Client: My target is a cytosolic protein from Psychroflexus: MGLIDKIFGKKETEESQNPSLWKKLTSTDQINVIKDLSKDKKIIIFKHSTRCGISGMVWRQFQSKVKDREDVLYFYVDILAHRDVSDALMHEFQVIHQSPQLIILDNELVVSHASHSAINAIDF

The starting design is an 80-residue minibinder: QNAIDVAINLADEVYYLEDKYDKETAKKLAKELAKEFGKLARLYAKSREEKEKAAKMLKSELKGFEDKELVKELVEIFLN

Structure prediction before any mutation:
Amino acid sequence: MGLIDKIFGKKETEESQNPSLWKKLTSTDQINVIKDLSKDKKIIIFKHSTRCGISGMVWRQFQSKVKDREDVLYFYVDILAHRDVSDALMHEFQVIHQSPQLIILDNELVVSHASHSAINAIDF
Amino acid sequence: QNAIDVAINLADEVYYLEDKYDKETAKKLAKELAKEFGKLARLYAKSREEKEKAAKMLKSELKGFEDKELVKELVEIFLN
């Protein structure tokens, strides 16, 4: 288990035969870590409202874009459970909160963001 | 941003308030937010049809919400 997995956790469920590429953001302290990682990797952050139908639909559709790439890391925020992380992302990156929302970081900067149905039009 | 997106964002806030506060406090805050989000949706809506579509979206997003009477109230407040 690598350093990233120790800091962020690795799996959403132990029942899966396929490892998840998504790492969960659960603490505001992790934001500085993902900024540092963005110096070497493109960082994909998906903010998900887990009880909302549109957010679930967009999340499921987005999975078709999720590939195991050496140059990309995928992060997920449950914004009902961790609203503090969602708020901190808004303040750090100056992206107004939306639900669902995709934020893409490269070299500590937001290079793209989208919300709602527009998320699935984003290429990275 | 459009009125339908405002409705989607409101549903997220309503679920969040239910998780964060007791039922009576969450209900009061949800009604206050529905009023403010309704005002915002009316600024974005370019027609009566768009405003009504946003209200339908709100109702749909809240279909899993336990308090069905509150959902009816929130949709009415939002549309007004």

Where do they meet?

Consultant: The site is mostly loops. The binder's first helix runs from target Q98 and H116 to two target arginines, R83 and R51, while its third helix meets target G53 and I54. All structures and binding effects here are computed, and would need confirming by experiment. Each mutant is compared with the best design so far, called the reference.

Client: What does D5N/A26T do?

Consultant: It is predicted to boost binding and becomes the reference. On helix 1, N5 keeps the aspartate's contact with target H116 and adds a hydrogen bond, perhaps because an amide can donate as well as accept. Position 26 is outside the interface, though neither replacement is tested alone.

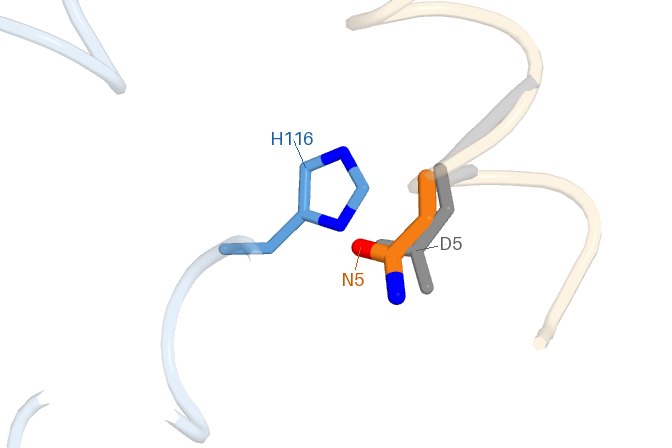
D5N is shown beside target H116, with the old side chain gray, the new one orange and the target blue. Each close-up shows one of several predicted models, with close polar atoms joined by dashes; a bond that most other predictions lack is treated as absent in the text.

Client: And N9D/A30G?

Consultant: Predicted binding is improved, so both carry forward. Binder D9 keeps hydrogen bonds to target H116 and the S99 backbone, but now rests against target Q98 without one. Position 30 makes no steady contact, so the contacts leave the gain unexplained.

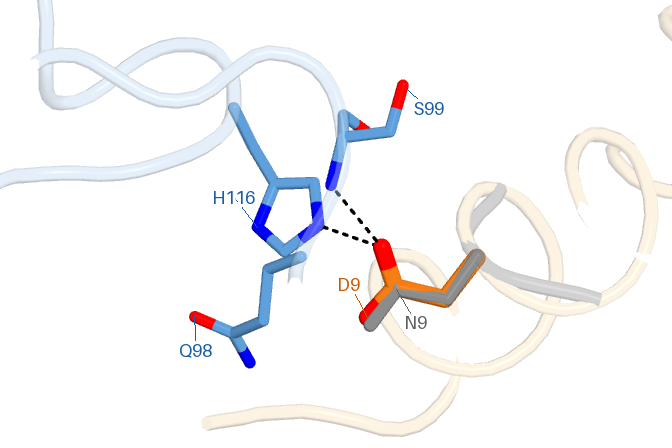
N9D is shown with target Q98, S99 and H116.

Client: What about E24K/E69K?

Consultant: Predicted binding is essentially unchanged, and the reference stays. These positions, on helices 2 and 4, engage the target neither before nor after, which may be why reversing their charges is tolerated.

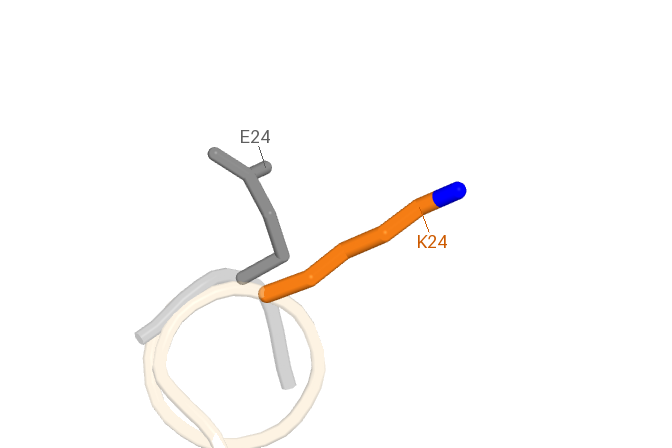
E24K is shown with no target residue nearby.

Client: How does L17A/K51M fare?

Consultant: It comes out far behind in the prediction, with no reliable placement on the target. Neither binder L17 nor binder K51 has a steady target partner in the reference. Shortening the leucine might loosen the binder's own helical packing.

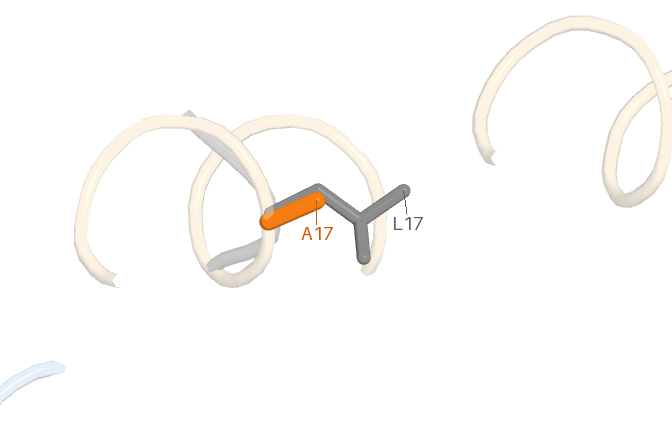
L17A is overlaid on the reference pose, with no target residue nearby.

Client: And I4V/E66K/V71A?

Consultant: Predicted binding is sharply reduced, and the docking is uncertain. None of the original residues holds the target, so lost contacts cannot explain it. Smaller side chains on helices 1 and 4 could leave gaps within the binder.

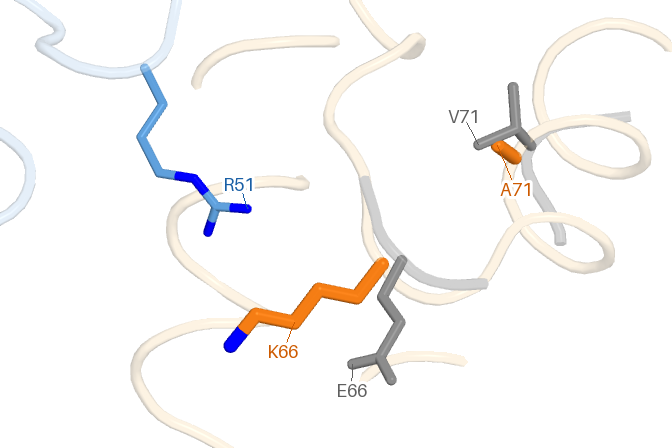
E66K/V71A is overlaid on the reference pose, with target R51.

Client: What happens with V14L/E49K/E66K?

Consultant: This mutant is superior by the score and becomes the reference. Binder L14 and K49 stay off the target, and K66, in a loop, only grazes target R51, so the benefit may be indirect. Since E66K is tolerated here, suspicion for the previous loss shifts toward I4V or V71A.

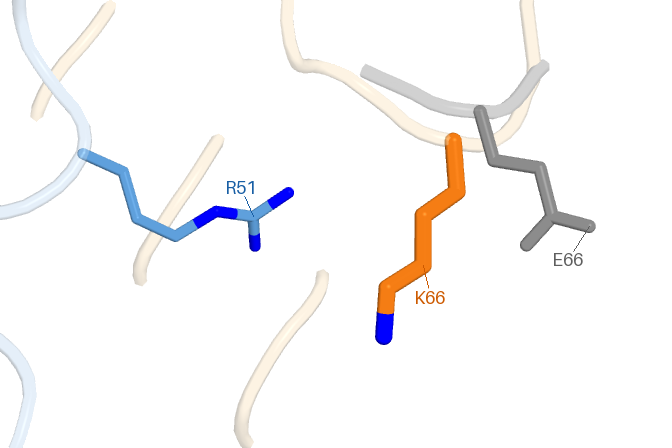
E66K is shown near target R51.

Client: What about Q1F/Y16F/D19S?

Consultant: It is predicted to diminish binding greatly, leaving no dependable pose. In the reference, Q1 hydrogen-bonds to target Q98, Y16 lies against target L80 and R83, and D19 forms a salt bridge with target R51. An amide, a phenolic hydroxyl and a charge go together, so their costs cannot be separated.

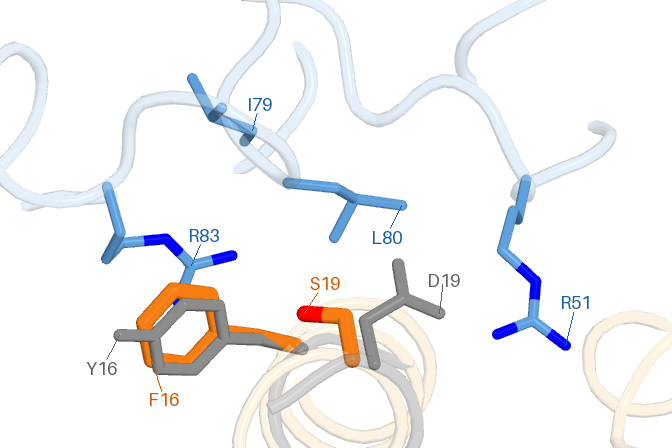
Y16F/D19S is overlaid on the reference pose, with target R51, I79, L80 and R83.

Client: And I8L/E18R?

Consultant: It is inferior by the score. L8 still touches target I54 and H116, but R18 turns a salt bridge with target R51 into a meeting of positive charges, the likelier culprit. Binder G64 also loses its backbone hydrogen bond to that arginine, and binder E61 shifts its packing from target G53 to C52.

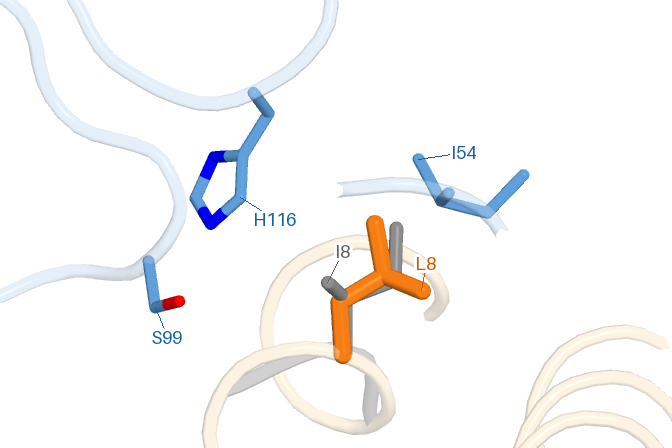
I8L is shown with target I54, S99 and H116.

Client: How about Y15E/E61V?

Consultant: Predicted binding is greatly reduced, and no trustworthy complex emerges. The reference's Y15 ring covers target R51, C52 and L80, while E61, on helix 3, hydrogen-bonds to the backbone of target G53 and I54. Glutamate lacks the ring's broad surface, and valine's side chain cannot form those bonds, so either could hurt.

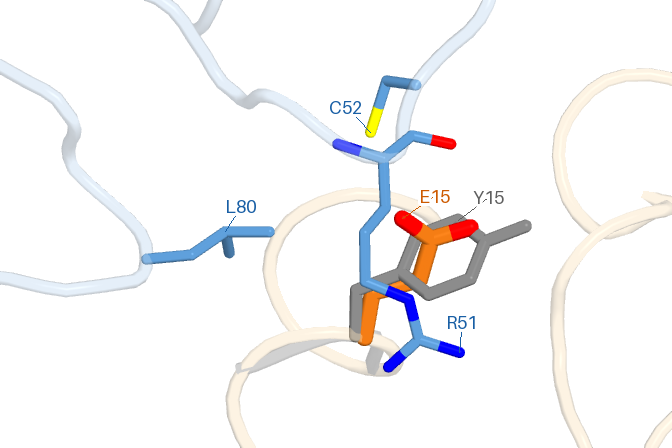
Y15E is overlaid on the reference pose, with target R51, C52 and L80.

Client: What does E13N/D19Q give?

Consultant: It falls far behind in the prediction, with its placement unresolved. Binder E13 and D19 normally pair with target R83 and R51, respectively. Neutral amides cannot form salt bridges, which suggests that charge matters at one or both positions.

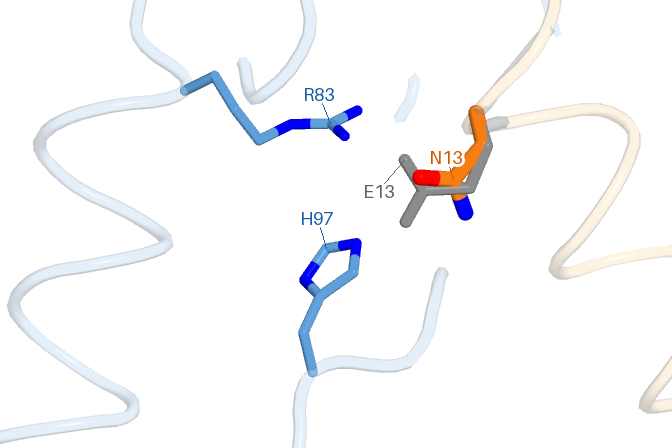
E13N is overlaid on the reference pose, with target R83 and H97.

Client: And Y16E/E61N/F65L?

Consultant: This one is far inferior by the score and cannot be placed reliably. It gives up the ring that lies against target L80 and R83, and N61 may be too short to reach the target backbone at G53 and I54. Binder F65 only brushes target R51 in the reference, but might support its own loop.

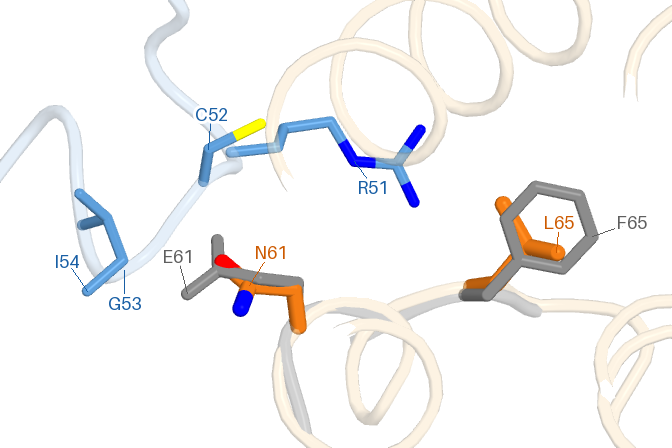
E61N/F65L is overlaid on the reference pose, with target R51, C52, G53 and I54.

Client: What about I8H/D19G?

Consultant: Predicted binding is much reduced. H8 retains contact with target I54 but loses target H116, and G19 has no side chain to pair with target R51. Glycine may also destabilize helix 1. Binder E61 again moves its packing from target G53 to C52.

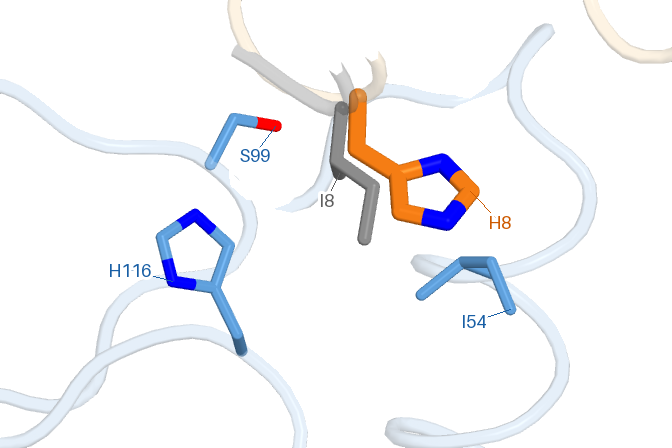
I8H is shown with target I54, S99 and H116.

Client: How does I8M/A11P/E61G compare?

Consultant: It is predicted to diminish binding severely, and its pose is doubtful. Binder A11 lightly touches target C52 from within helix 1, where proline would probably disrupt the helix. Glycine removes the carboxylate that holds the target backbone, and methionine changes the shape fitted against target I54 and H116.

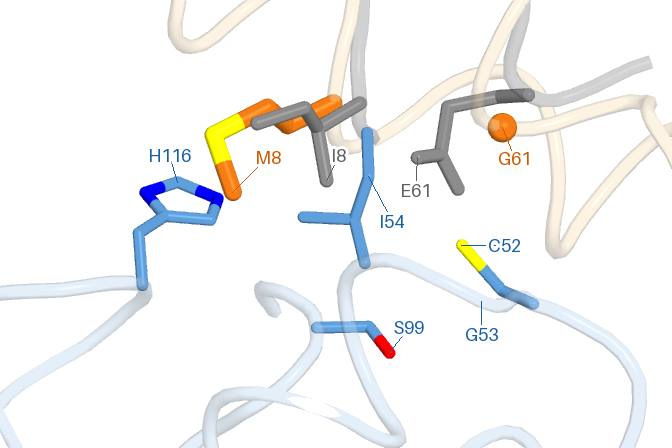
I8M/E61G is shown with target C52, G53, I54, S99 and H116.

Client: And N5Y/Y16F/E61V?

Consultant: It comes out far behind in the prediction. Y5 still leans on target H116, but hydrogen-bonds to target S117 instead. F16 keeps target R83 and loses L80. V61 touches target C52 and I54 without the backbone hydrogen bonds, hinting that nonpolar contact is a poor substitute, although all three replacements could contribute.

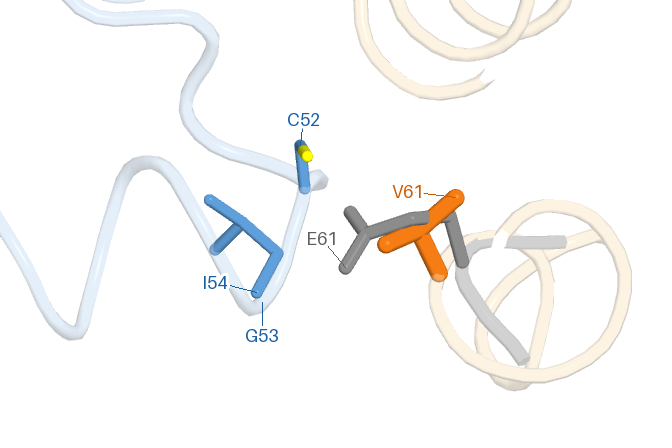
E61V is shown with target C52, G53 and I54.

Client: What happens with I8V/E13M/M57I?

Consultant: Predicted binding is sharply reduced, with no convincing docking. Binder I8 and M57 meet target I54 from different helices in the reference, and shorter side chains may fall short of it. M13 also gives up the charge that pairs with target R83.

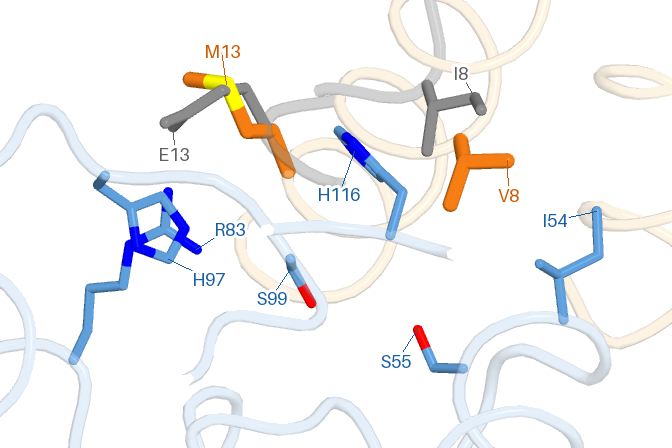
I8V/E13M is shown with target I54, S55, R83, H97, S99 and H116.

Client: How about Y15R/E61L?

Consultant: By the score it is far inferior, and its position on the target is uncertain. R15 would put a positive charge where tyrosine lies against target R51. Leucine cannot supply glutamate's hydrogen bonds to target G53 and I54, so both replacements are plausible causes.

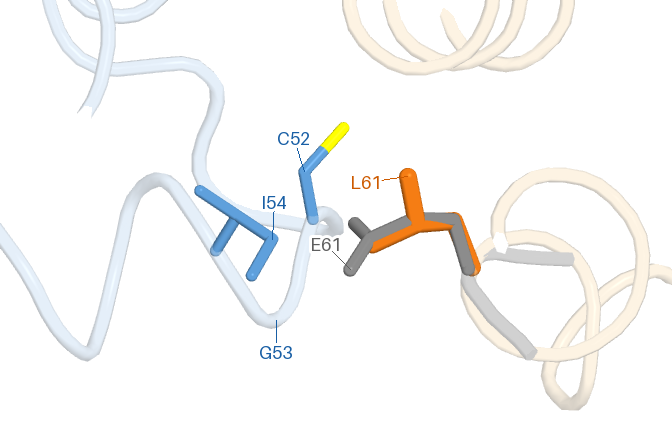
E61L is overlaid on the reference pose, with target C52, G53 and I54.

Client: And D19E/E61S?

Consultant: The pair is predicted to diminish binding greatly. E19 preserves the salt bridge to target R51, whereas S61 merely skims target C52, G53 and I54 and loses the backbone bonds. That points to position 61 without isolating it. Binder Y15 gains a hydrogen bond to the target R51 backbone, but binder K66 now brings a like charge close to that arginine.

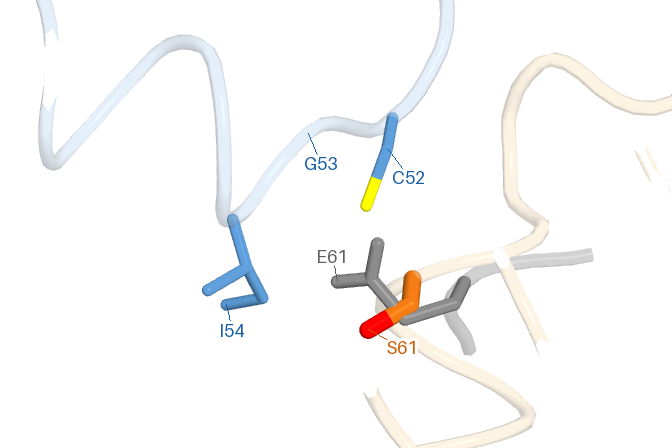
E61S is shown with target C52, G53 and I54.

Client: What does D19F/E61M do?

Consultant: Predicted binding is heavily reduced, and the complex is poorly defined. Two acids become hydrophobic, presumably depriving target R51 of a salt bridge and the target backbone at G53 and I54 of its hydrogen-bond partner.

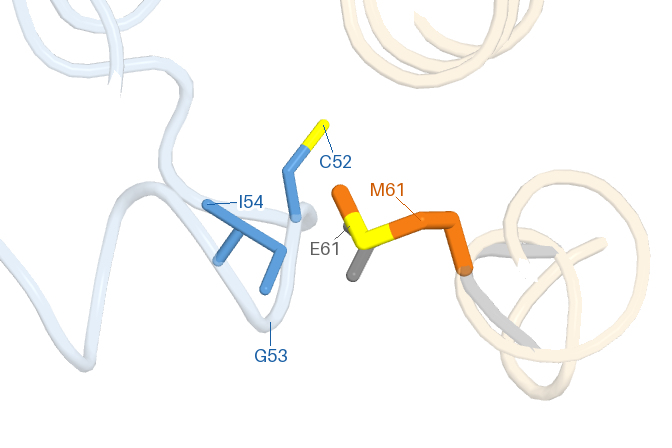
E61M is overlaid on the reference pose, with target C52, G53 and I54.

Client: And D9N/A11M/E61N?

Consultant: It lands far behind in the prediction, without a reliable pose. Binder N9 hydrogen-bonds to target Q98, S99 and H116 in the starting design, so the other replacements look more suspect. M11 may crowd target C52, and N61 lacks glutamate's reach and charge.

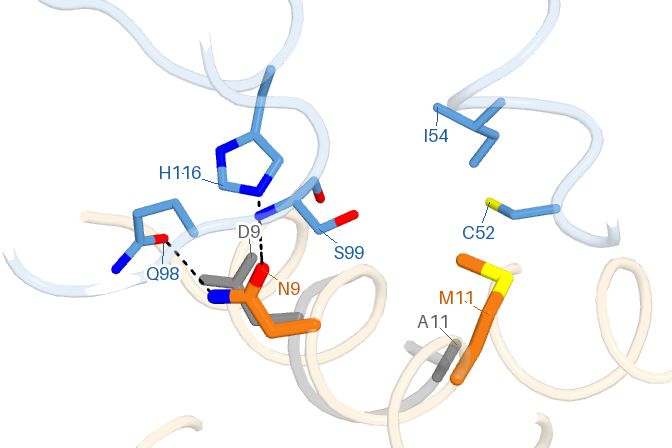
D9N/A11M is shown with target C52, I54, Q98, S99 and H116.

Client: Which design is best overall?

Consultant: The one carrying D5N/N9D/V14L/A26T/A30G/E49K/E66K. Its predicted binding is much improved over the start, and its interface is modelled with confidence. Its sequence is: QNAINVAIDLADELYYLEDKYDKETTKKLGKELAKEFGKLARLYAKSRKEKEKAAKMLKSELKGFKDKELVKELVEIFLN

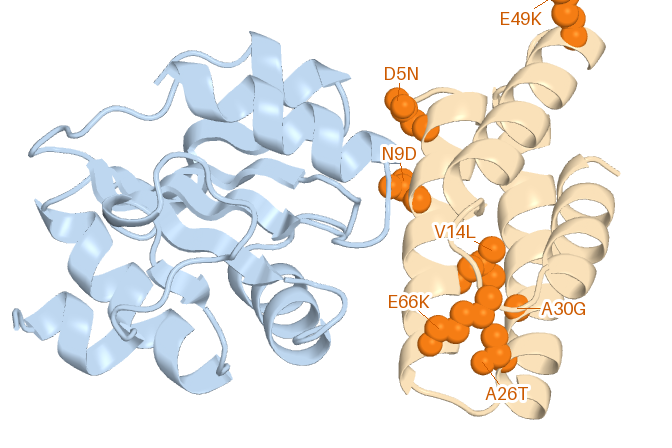
The final complex is shown with the target pale blue, the binder pale orange and side chains that differ from the start as orange spheres.

Client: So what does this target want from a binder?

Consultant: The predictions favor acids facing its arginines: binder D12 and E13 at target R83, and binder E18 and D19 at target R51. D12, which is never varied, also hydrogen-bonds to target S49 and H97. Beside these acids, the rings of binder Y15 and Y16 cover target C52, L80 and the arginines, while hydrophobic I8 and M57 meet target I54. Polar Q1, N5 and D9 provide hydrogen bonds around target Q98, S99 and H116.

At binder position 61 they favor glutamate, whose carboxylate reaches the backbone of target G53 and I54. Every mutant replacing it has much weaker predicted binding, though each carries other replacements, so this preference, like the others, is inferred. The predictions argue against neutralizing the interface acids, putting arginine opposite target R51, placing proline or glycine in helix 1, and trimming hydrophobic residues that may support the binder's fold.